User: The target is a DUF6881 domain-containing protein from Xanthomonadaceae.

Target sequence: MKYVKVKWIHDFLDEPIELYSELDDQLWEKRKIEIYADGRRDFASKAQSSGSAKLSICQLPPSAEISLDPQFIVLPLSAKSFEELWSAAVGRVAK

Starting minibinder: SNLPYTEEELQEIADELFEYVKEDGITTVEELEREFQRYRKNIAKQPKKVRKRILELLKELIAAQ

Predicted complex (target, then binder):
């Protein structure tokens, strides 16, 4: 699995500002976490989701291609950091 | 370099995205153009050339309804 963090710069009030992706070897998104400006979190996988979060319907381009668009800032993400965020997001919905 | 898509692959992406467009209650080309930028998160942050072609295919799908 590969892990990617993308900051999304936009003027929407109701769209995420950070997108976290778990990707398979073919760059298909298997799990996603969406973070909003107010700290709200949503998540998506094939098995479960919250809010309006949905997995990408196509493969992610390489990070260099994403970074060509100034609205996106690609940052490193570890598997451990992703799992911690995932567990917190899923546990928060269950409460 | 980028992830090139065939027209068939772009149509498959547009067909799947169109289900989300319908779920969101978007039924006109004007609405679609206004709201399309939100779908950047759903099409994996694809570059502008890919996004533009997907938008054109979605307009055709709306017109065919």
């Amino acid at each position: 699995m590969k892990y990617v963090k993308v900051k999304w710069i936009h003027d929407f009030l109701d769209e995420p500002i950070e997108l976290y992706s778990e990707l398979d070897d073919q760059l298909w998104e298997k799990r996603k976490i969406e973070i909003y400006a107010d700290g709200r979190r949503d998540f998506a996988s094939k098995a479960q989701s919250s809010g309006s979060a949905k997995l990408s319907i196509c493969q992610l381009p390489p990070s260099a291609e994403i970074s060509l668009d100034p609205q996106f800032i690609v940052l490193p993400l570890s598997a451990k950091s992703f799992e911690e965020l995932w567990s917190a997001a899923v546990g928060r919905v269950a409460k | 370099s980028n992830l090139p898509y065939t027209e068939e692959e772009l149509q498959e992406i547009a067909d799947e995205l169109f289900e989300y467009v319908k779920e969101d209650g978007i039924t006109t080309v004007e609405e679609l153009e206004r709201e399309f930028q939100r779908y950047r998160k759903n099409i994996a942050k694809q570059p502008k050339k890919v996004r533009k072609r997907i938008l054109e295919l979605l307009k055709e799908l709306i017109a065919a309804q």

Expert: All structures and outcomes here are computed, so each verdict reflects prediction rather than measurement.

User: The first trial changes binder leucine 3 to glutamate, tyrosine 5 to histidine, isoleucine 13 to methionine and arginine 38 to phenylalanine. On the target, Leu3 touches nothing steadily, Tyr5 grazes Cys58 and Gln59, Ile13 meets Ile57 and Cys58, and Arg38 contacts Phe12 and salt-bridges Asp14 and Glu15. What happens?

Expert: It ranks far worse, with no reliable placement. Phenylalanine cannot form those salt bridges, but any substitution could be responsible. The starting design remains the template, our running best.

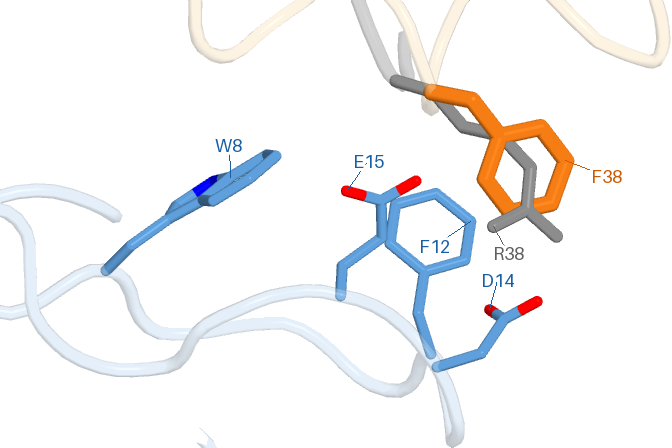
Arginine 38 to phenylalanine, overlaid on the template pose near target Phe12, Asp14 and Glu15, with the old side chain gray, the new orange and the target blue. In every panel, a dashed line is a polar contact in that particular model; the discussion ignores those that don't recur across predictions.

User: What about glutamate 16 to phenylalanine and arginine 38 to methionine? Glu16 rests against target Ile57.

Expert: The pair is predicted to be very harmful. Docking becomes uncertain, leaving the cause unclear.

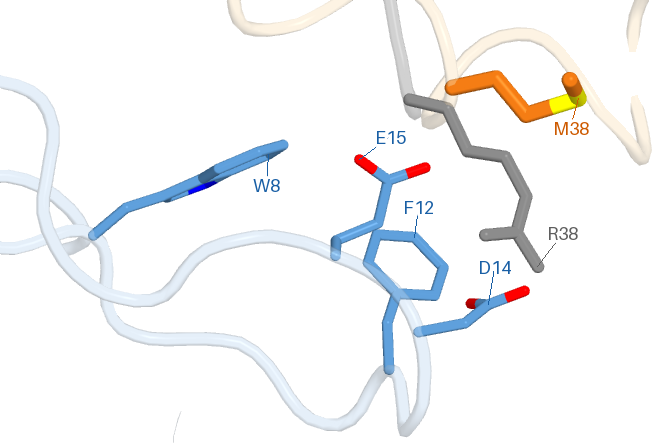
Arginine 38 to methionine, overlaid near target Phe12, Asp14 and Glu15.

User: And glutamine 46 to glutamate alone? Gln46 touches target Cys58 and Pro61 and hydrogen-bonds to Gln59's backbone.

Expert: This is predicted to impair binding severely, and no convincing pose emerges. Glutamate is similar in shape but charged and unable to donate a hydrogen bond, so the neutral amide probably matters.

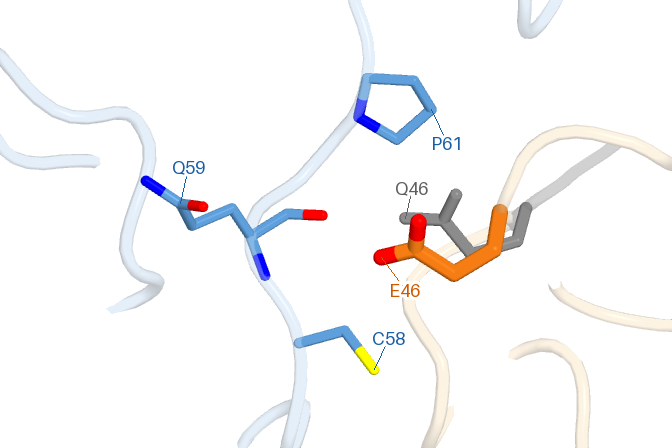
Glutamine 46 to glutamate beside target Cys58, Gln59 and Pro61.

User: Glutamate 23 to alanine? Glu23 salt-bridges target Lys54.

Expert: It is predicted to be harmless but no better, so the template stays. Ala23 has no lasting contact, suggesting the bridge adds little, as is common where water competes.

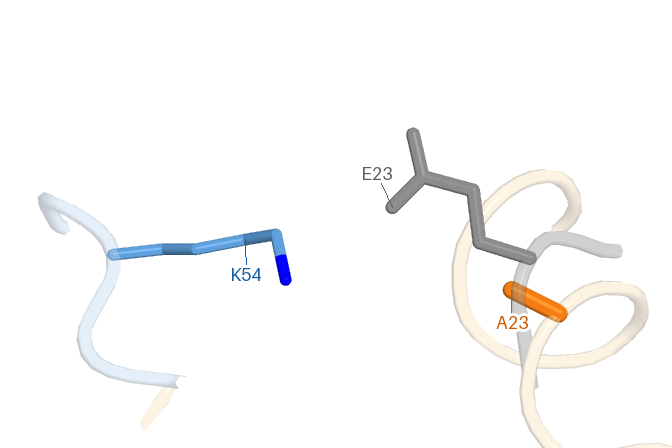
Glutamate 23 to alanine near target Lys54.

User: Next come leucine 17 to aspartate, arginine 38 to methionine, alanine 44 to lysine and glutamine 46 to methionine. Leu17 touches target Ile57; Ala44 meets target Cys58 and Leu60.

Expert: The variant ranks much worse and finds no dependable position. Charges at hydrophobic contacts may contribute, as may losing Gln46's amide.

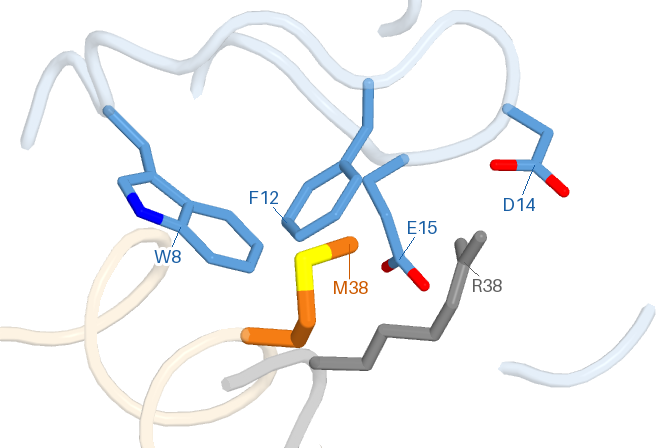
Arginine 38 to methionine, superimposed beside target Trp8, Phe12, Asp14 and Glu15.

User: Arginine 38 to serine, arginine 40 to histidine, asparagine 42 to methionine and alanine 44 to phenylalanine? Arg40 hydrogen-bonds to target Gln71, and Asn42 pairs backbones with target Ile57.

Expert: These are predicted to destabilize the complex. His40 reaches target Trp8, and Met42 keeps the backbone pairing while adding target Lys54 and Ser56. However, Ser38 and Phe44 make only glancing contact, and binder Tyr20, Glu23 and Lys41 each lose a partner. The interface may be shifting to accommodate the added bulk.

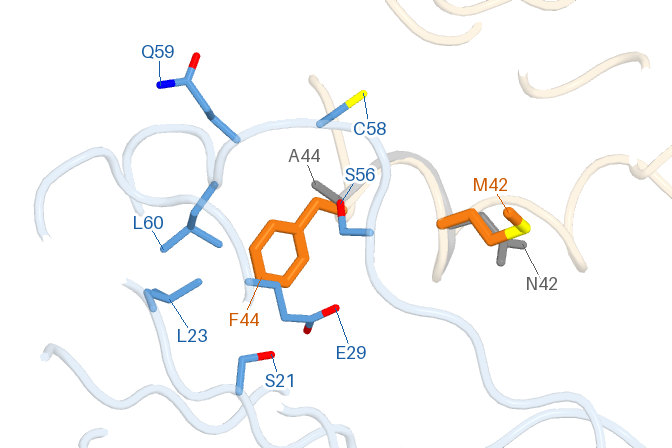
Alanine 44 to phenylalanine and asparagine 42 to methionine near target Ser56, Cys58 and Leu60.

User: Leucine 17 to arginine, tyrosine 20 to lysine, arginine 40 to tyrosine and glutamine 46 to arginine? Tyr20 lies against target Lys54 and Ile57.

Expert: Predicted binding is greatly impaired, without a credible pose. Disturbing both the hydrophobic cover of target Ile57 and binder Gln46's hydrogen bond could explain it.

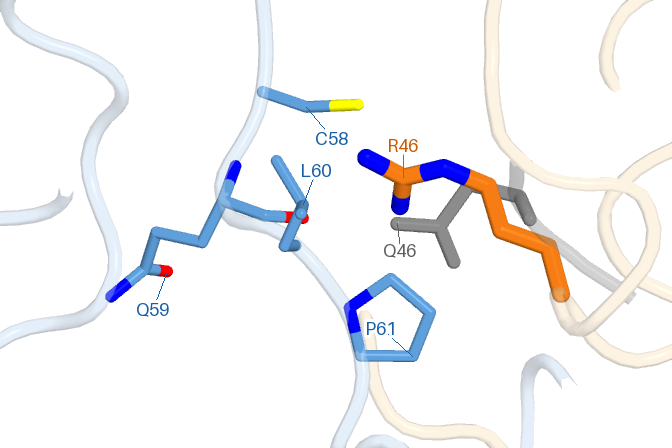
Glutamine 46 to arginine, overlaid near target Cys58, Gln59 and Pro61.

User: Arginine 38 to tyrosine with lysine 45 to arginine? Lys45 lies among target Val6, Leu60, Ile66 and Phe72.

Expert: The ranking barely moves, and the template stays. Arg45 keeps those neighbors and adds target Leu19, a hydrogen bond to Ser21 and a salt bridge to Glu29, though it approaches positive Lys32. Binder Lys41 gains target Glu34 and Tyr36, while Tyr38 disengages and other contacts lapse. Gains may offset losses, so Arg38 appears replaceable here.

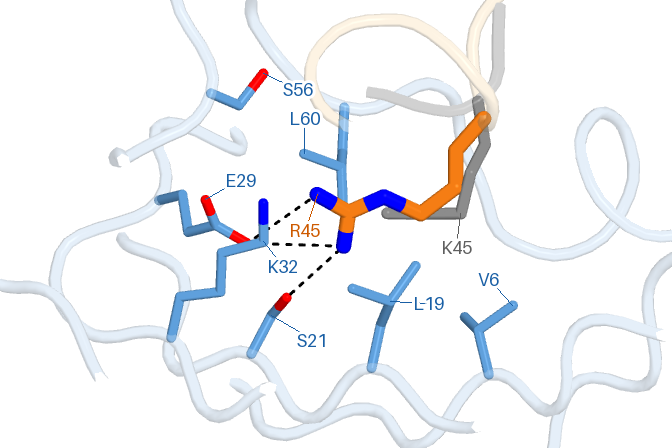
Lysine 45 to arginine among target Leu19, Ser21, Glu29 and Lys32.

User: Leucine 3 to isoleucine, isoleucine 13 to valine, isoleucine 43 to valine and alanine 44 to valine? Ile43 contacts target Ile57 and Cys58.

Expert: Though conservative, the set is predicted to be strongly harmful, with no settled pose. Shortened isoleucines may loosen the fit, or branched Val44 may crowd it.

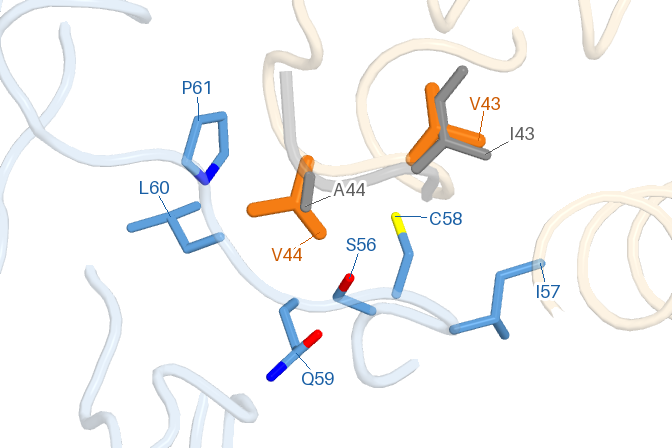
Alanine 44 to valine and isoleucine 43 to valine near target Ile57, Cys58 and Leu60.

User: Tyrosine 20 to lysine, lysine 41 to methionine, asparagine 42 to aspartate and arginine 51 to asparagine? Lys41 touches target Trp8 and Pro16, salt-bridges Glu15 and makes a backbone hydrogen bond to Lys32. Arg51 pairs with target Asp69.

Expert: This ranks far below the template and cannot be placed reliably. Losing both salt bridges is one possible cause.

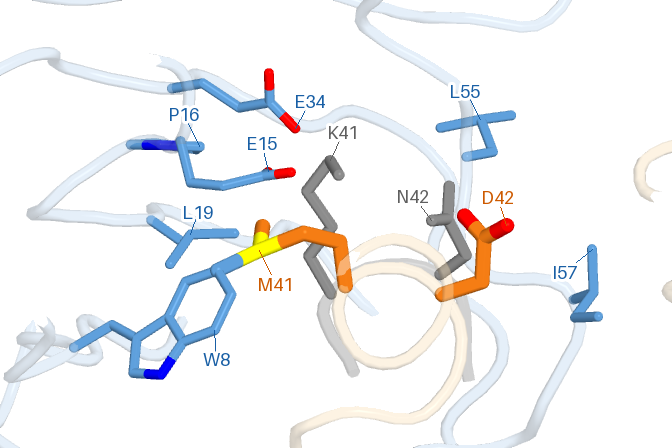
Lysine 41 to methionine and asparagine 42 to aspartate near target Trp8, Glu15 and Ile57.

User: Asparagine 2 to serine, tyrosine 5 to tryptophan, isoleucine 13 to phenylalanine and glutamate 16 to glutamine? Asn2 has no steady partner.

Expert: They are predicted to destabilize the complex sharply, leaving its arrangement unresolved. Larger rings might fit poorly near target Cys58.

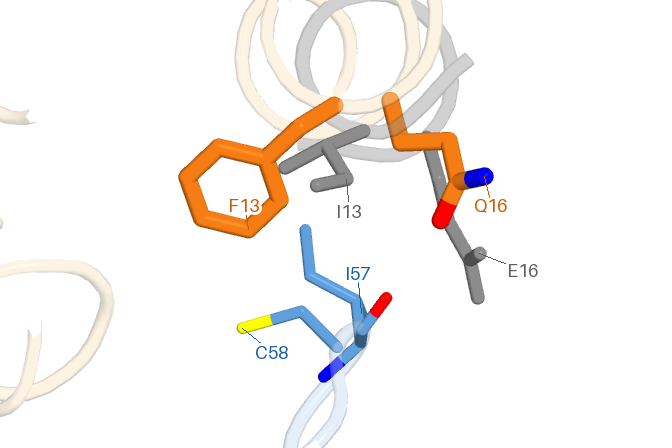
Isoleucine 13 to phenylalanine and glutamate 16 to glutamine beside target Ile57 and Cys58.

User: Isoleucine 13 to lysine, leucine 17 to lysine, glutamate 23 to asparagine and glutamine 46 to leucine?

Expert: The result ranks far worse, with no trustworthy docking. Lysines probably suit hydrophobic target Ile57 poorly, and Leu46 lacks the amide.

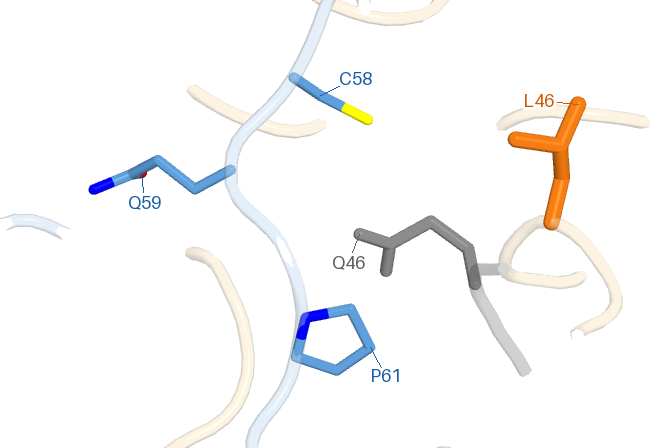
Glutamine 46 to leucine, overlaid beside target Cys58, Gln59 and Pro61.

User: Tyrosine 20 to arginine and alanine 44 to glycine? The originals touch target Lys54 and Ile57, and Cys58 and Leu60, respectively.

Expert: This is predicted to improve binding greatly and becomes the template. Arg20 hydrogen-bonds to target Ser52's backbone, despite sitting near positive Lys54. Gly44 makes a backbone hydrogen bond to target Ser56, perhaps because it lets the loop approach more closely. That fits the setbacks with larger residues there, though neither substitution is tested alone.

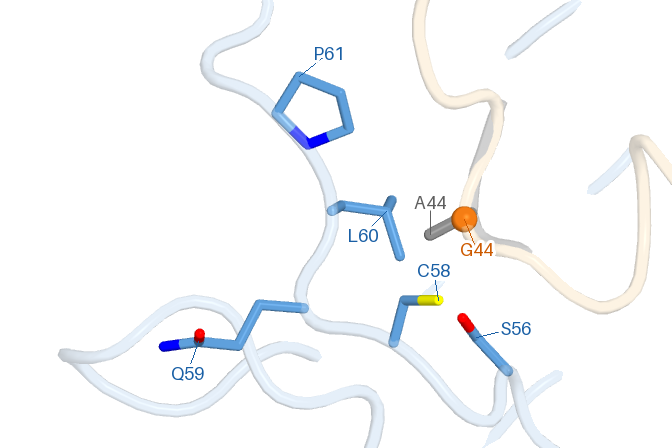
Alanine 44 to glycine near target Ser56, Cys58 and Leu60.

User: Arginine 40 to serine? In this template, Arg40 salt-bridges target Asp69, hydrogen-bonds to Gln71 and touches Phe72.

Expert: It is predicted to be helpful and is carried forward. Of those contacts, Ser40 keeps only the hydrogen bond, and several others fade elsewhere, so contacts do not explain the gain. A small residue may simply fit more easily.

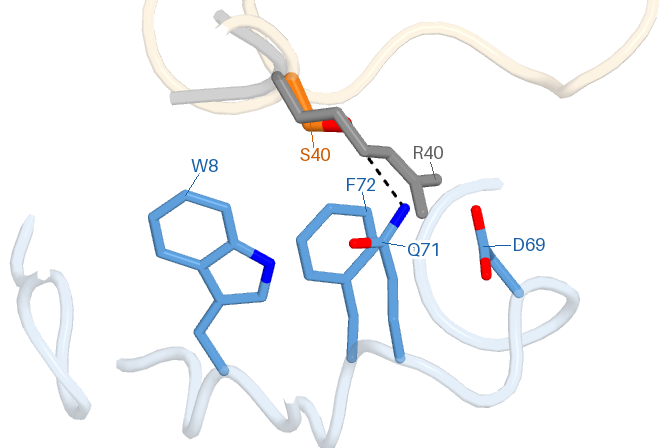
Arginine 40 to serine near target Asp69, Gln71 and Phe72.

User: Glutamine 37 to histidine and isoleucine 43 to methionine? Gln37 touches target Phe12 and hydrogen-bonds to Gln71 and Ile9's backbone; Ile43 still meets target Ile57 and Cys58.

Expert: The pair ranks much worse. His37 loses the bond to target Ile9, and Met43 only brushes target Ser56 and Cys58. Either loss could loosen the interface.

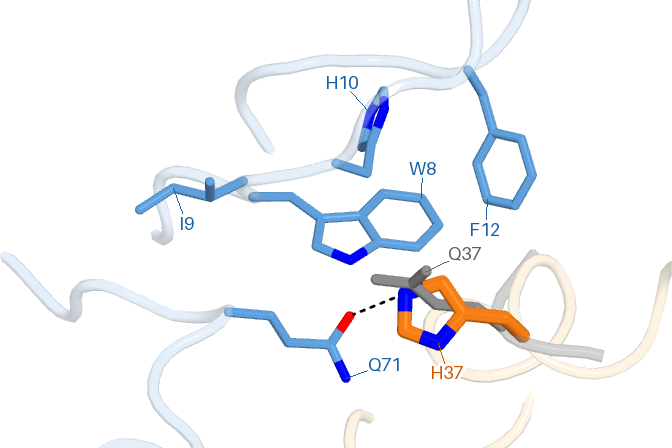
Glutamine 37 to histidine beside target Ile9, Phe12 and Gln71.

User: Serine 1 to asparagine, threonine 6 to serine, asparagine 42 to aspartate and lysine 45 to phenylalanine? The first two lack steady contacts, Asn42 pairs with target Ile57's backbone, and Lys45 now touches target Val6, Leu19, Ile66 and Phe72.

Expert: Together they are predicted to stabilize the complex, giving a new template. Asn1 and Ser6 stay uninvolved, Asp42 keeps the pairing, and Phe45 adds target Leu60. Binder Ser40 trades target Gln71 for Trp8 and Phe72, while Arg20 bonds to target Leu55's backbone. A ring filling the hydrophobic pocket is the likeliest explanation, though it is not isolated.

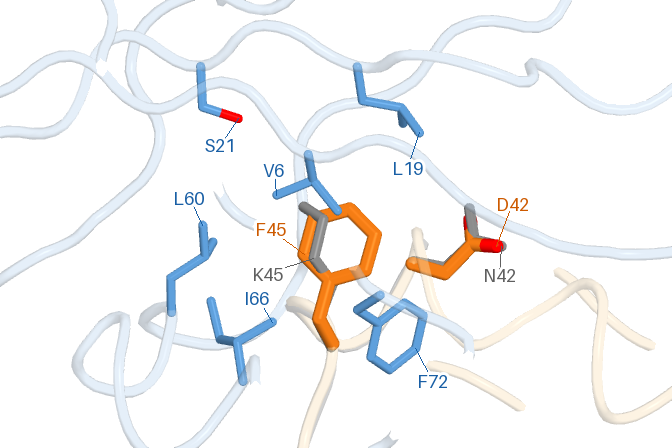
Lysine 45 to phenylalanine and asparagine 42 to aspartate, with target Val6, Leu19, Leu60, Ile66 and Phe72.

User: Phenylalanine 45 to glycine and glutamine 46 to leucine? Phe45 occupies that pocket, while Gln46 touches target Pro61 and bonds to Gln59's backbone.

Expert: Predicted binding is badly impaired. Gly45 only skims the pocket, and Leu46 touches target Cys58 without the hydrogen bond. Both losses probably contribute.

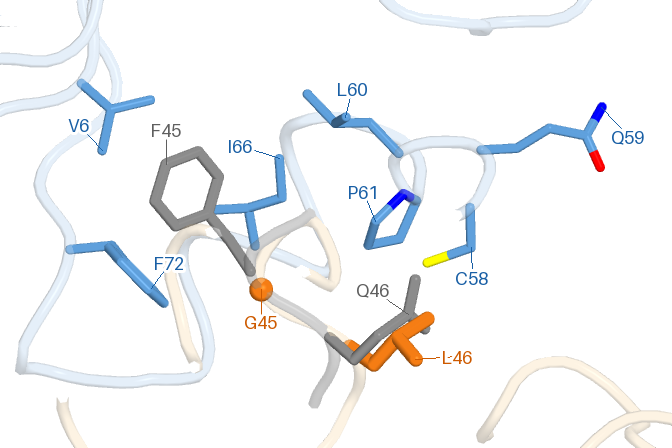
Phenylalanine 45 to glycine and glutamine 46 to leucine near target Gln59, Pro61, Ile66 and Phe72.

User: Which design is best overall, and what does this target want?

Expert: The last template, carrying Asn1, Ser6, Arg20, Ser40, Asp42, Gly44 and Phe45, ranks far better than the start and has a confidently predicted interface.

Final sequence: NNLPYSEEELQEIADELFERVKEDGITTVEELEREFQRYSKDIGFQPKKVRKRILELLKELIAAQ

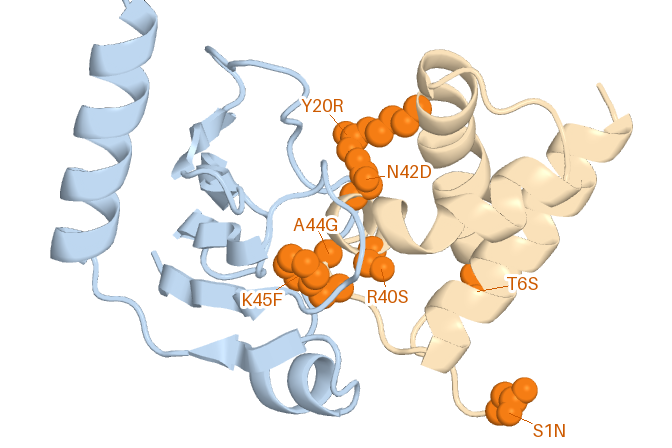
The final complex, with the target pale blue, the binder pale orange and changed side chains as orange spheres.

The predictions favor a large side chain at binder position 45, with phenylalanine in the best design, reaching target Val6, Leu19, Leu60, Ile66 and Phe72. Around it they favor Gln46's neutral amide, glycine at 44, small serine at 40, and a backbone at 42 that pairs with target Ile57.

Hydrophobic binder Ile13, Leu17 and Ile43 cover target Ile57 and Cys58, Arg20 reaches the nearby backbone, and Gln37 and Lys41 engage the region from target Trp8 to Glu15. Evidence for these comes from grouped substitutions. The salt bridges of binder Glu23 and Arg38 appear more negotiable.

The predictions argue most directly against glutamate at 46, and more tentatively against bulk at 44, charges at 13 or 17, and an emptied pocket at 45.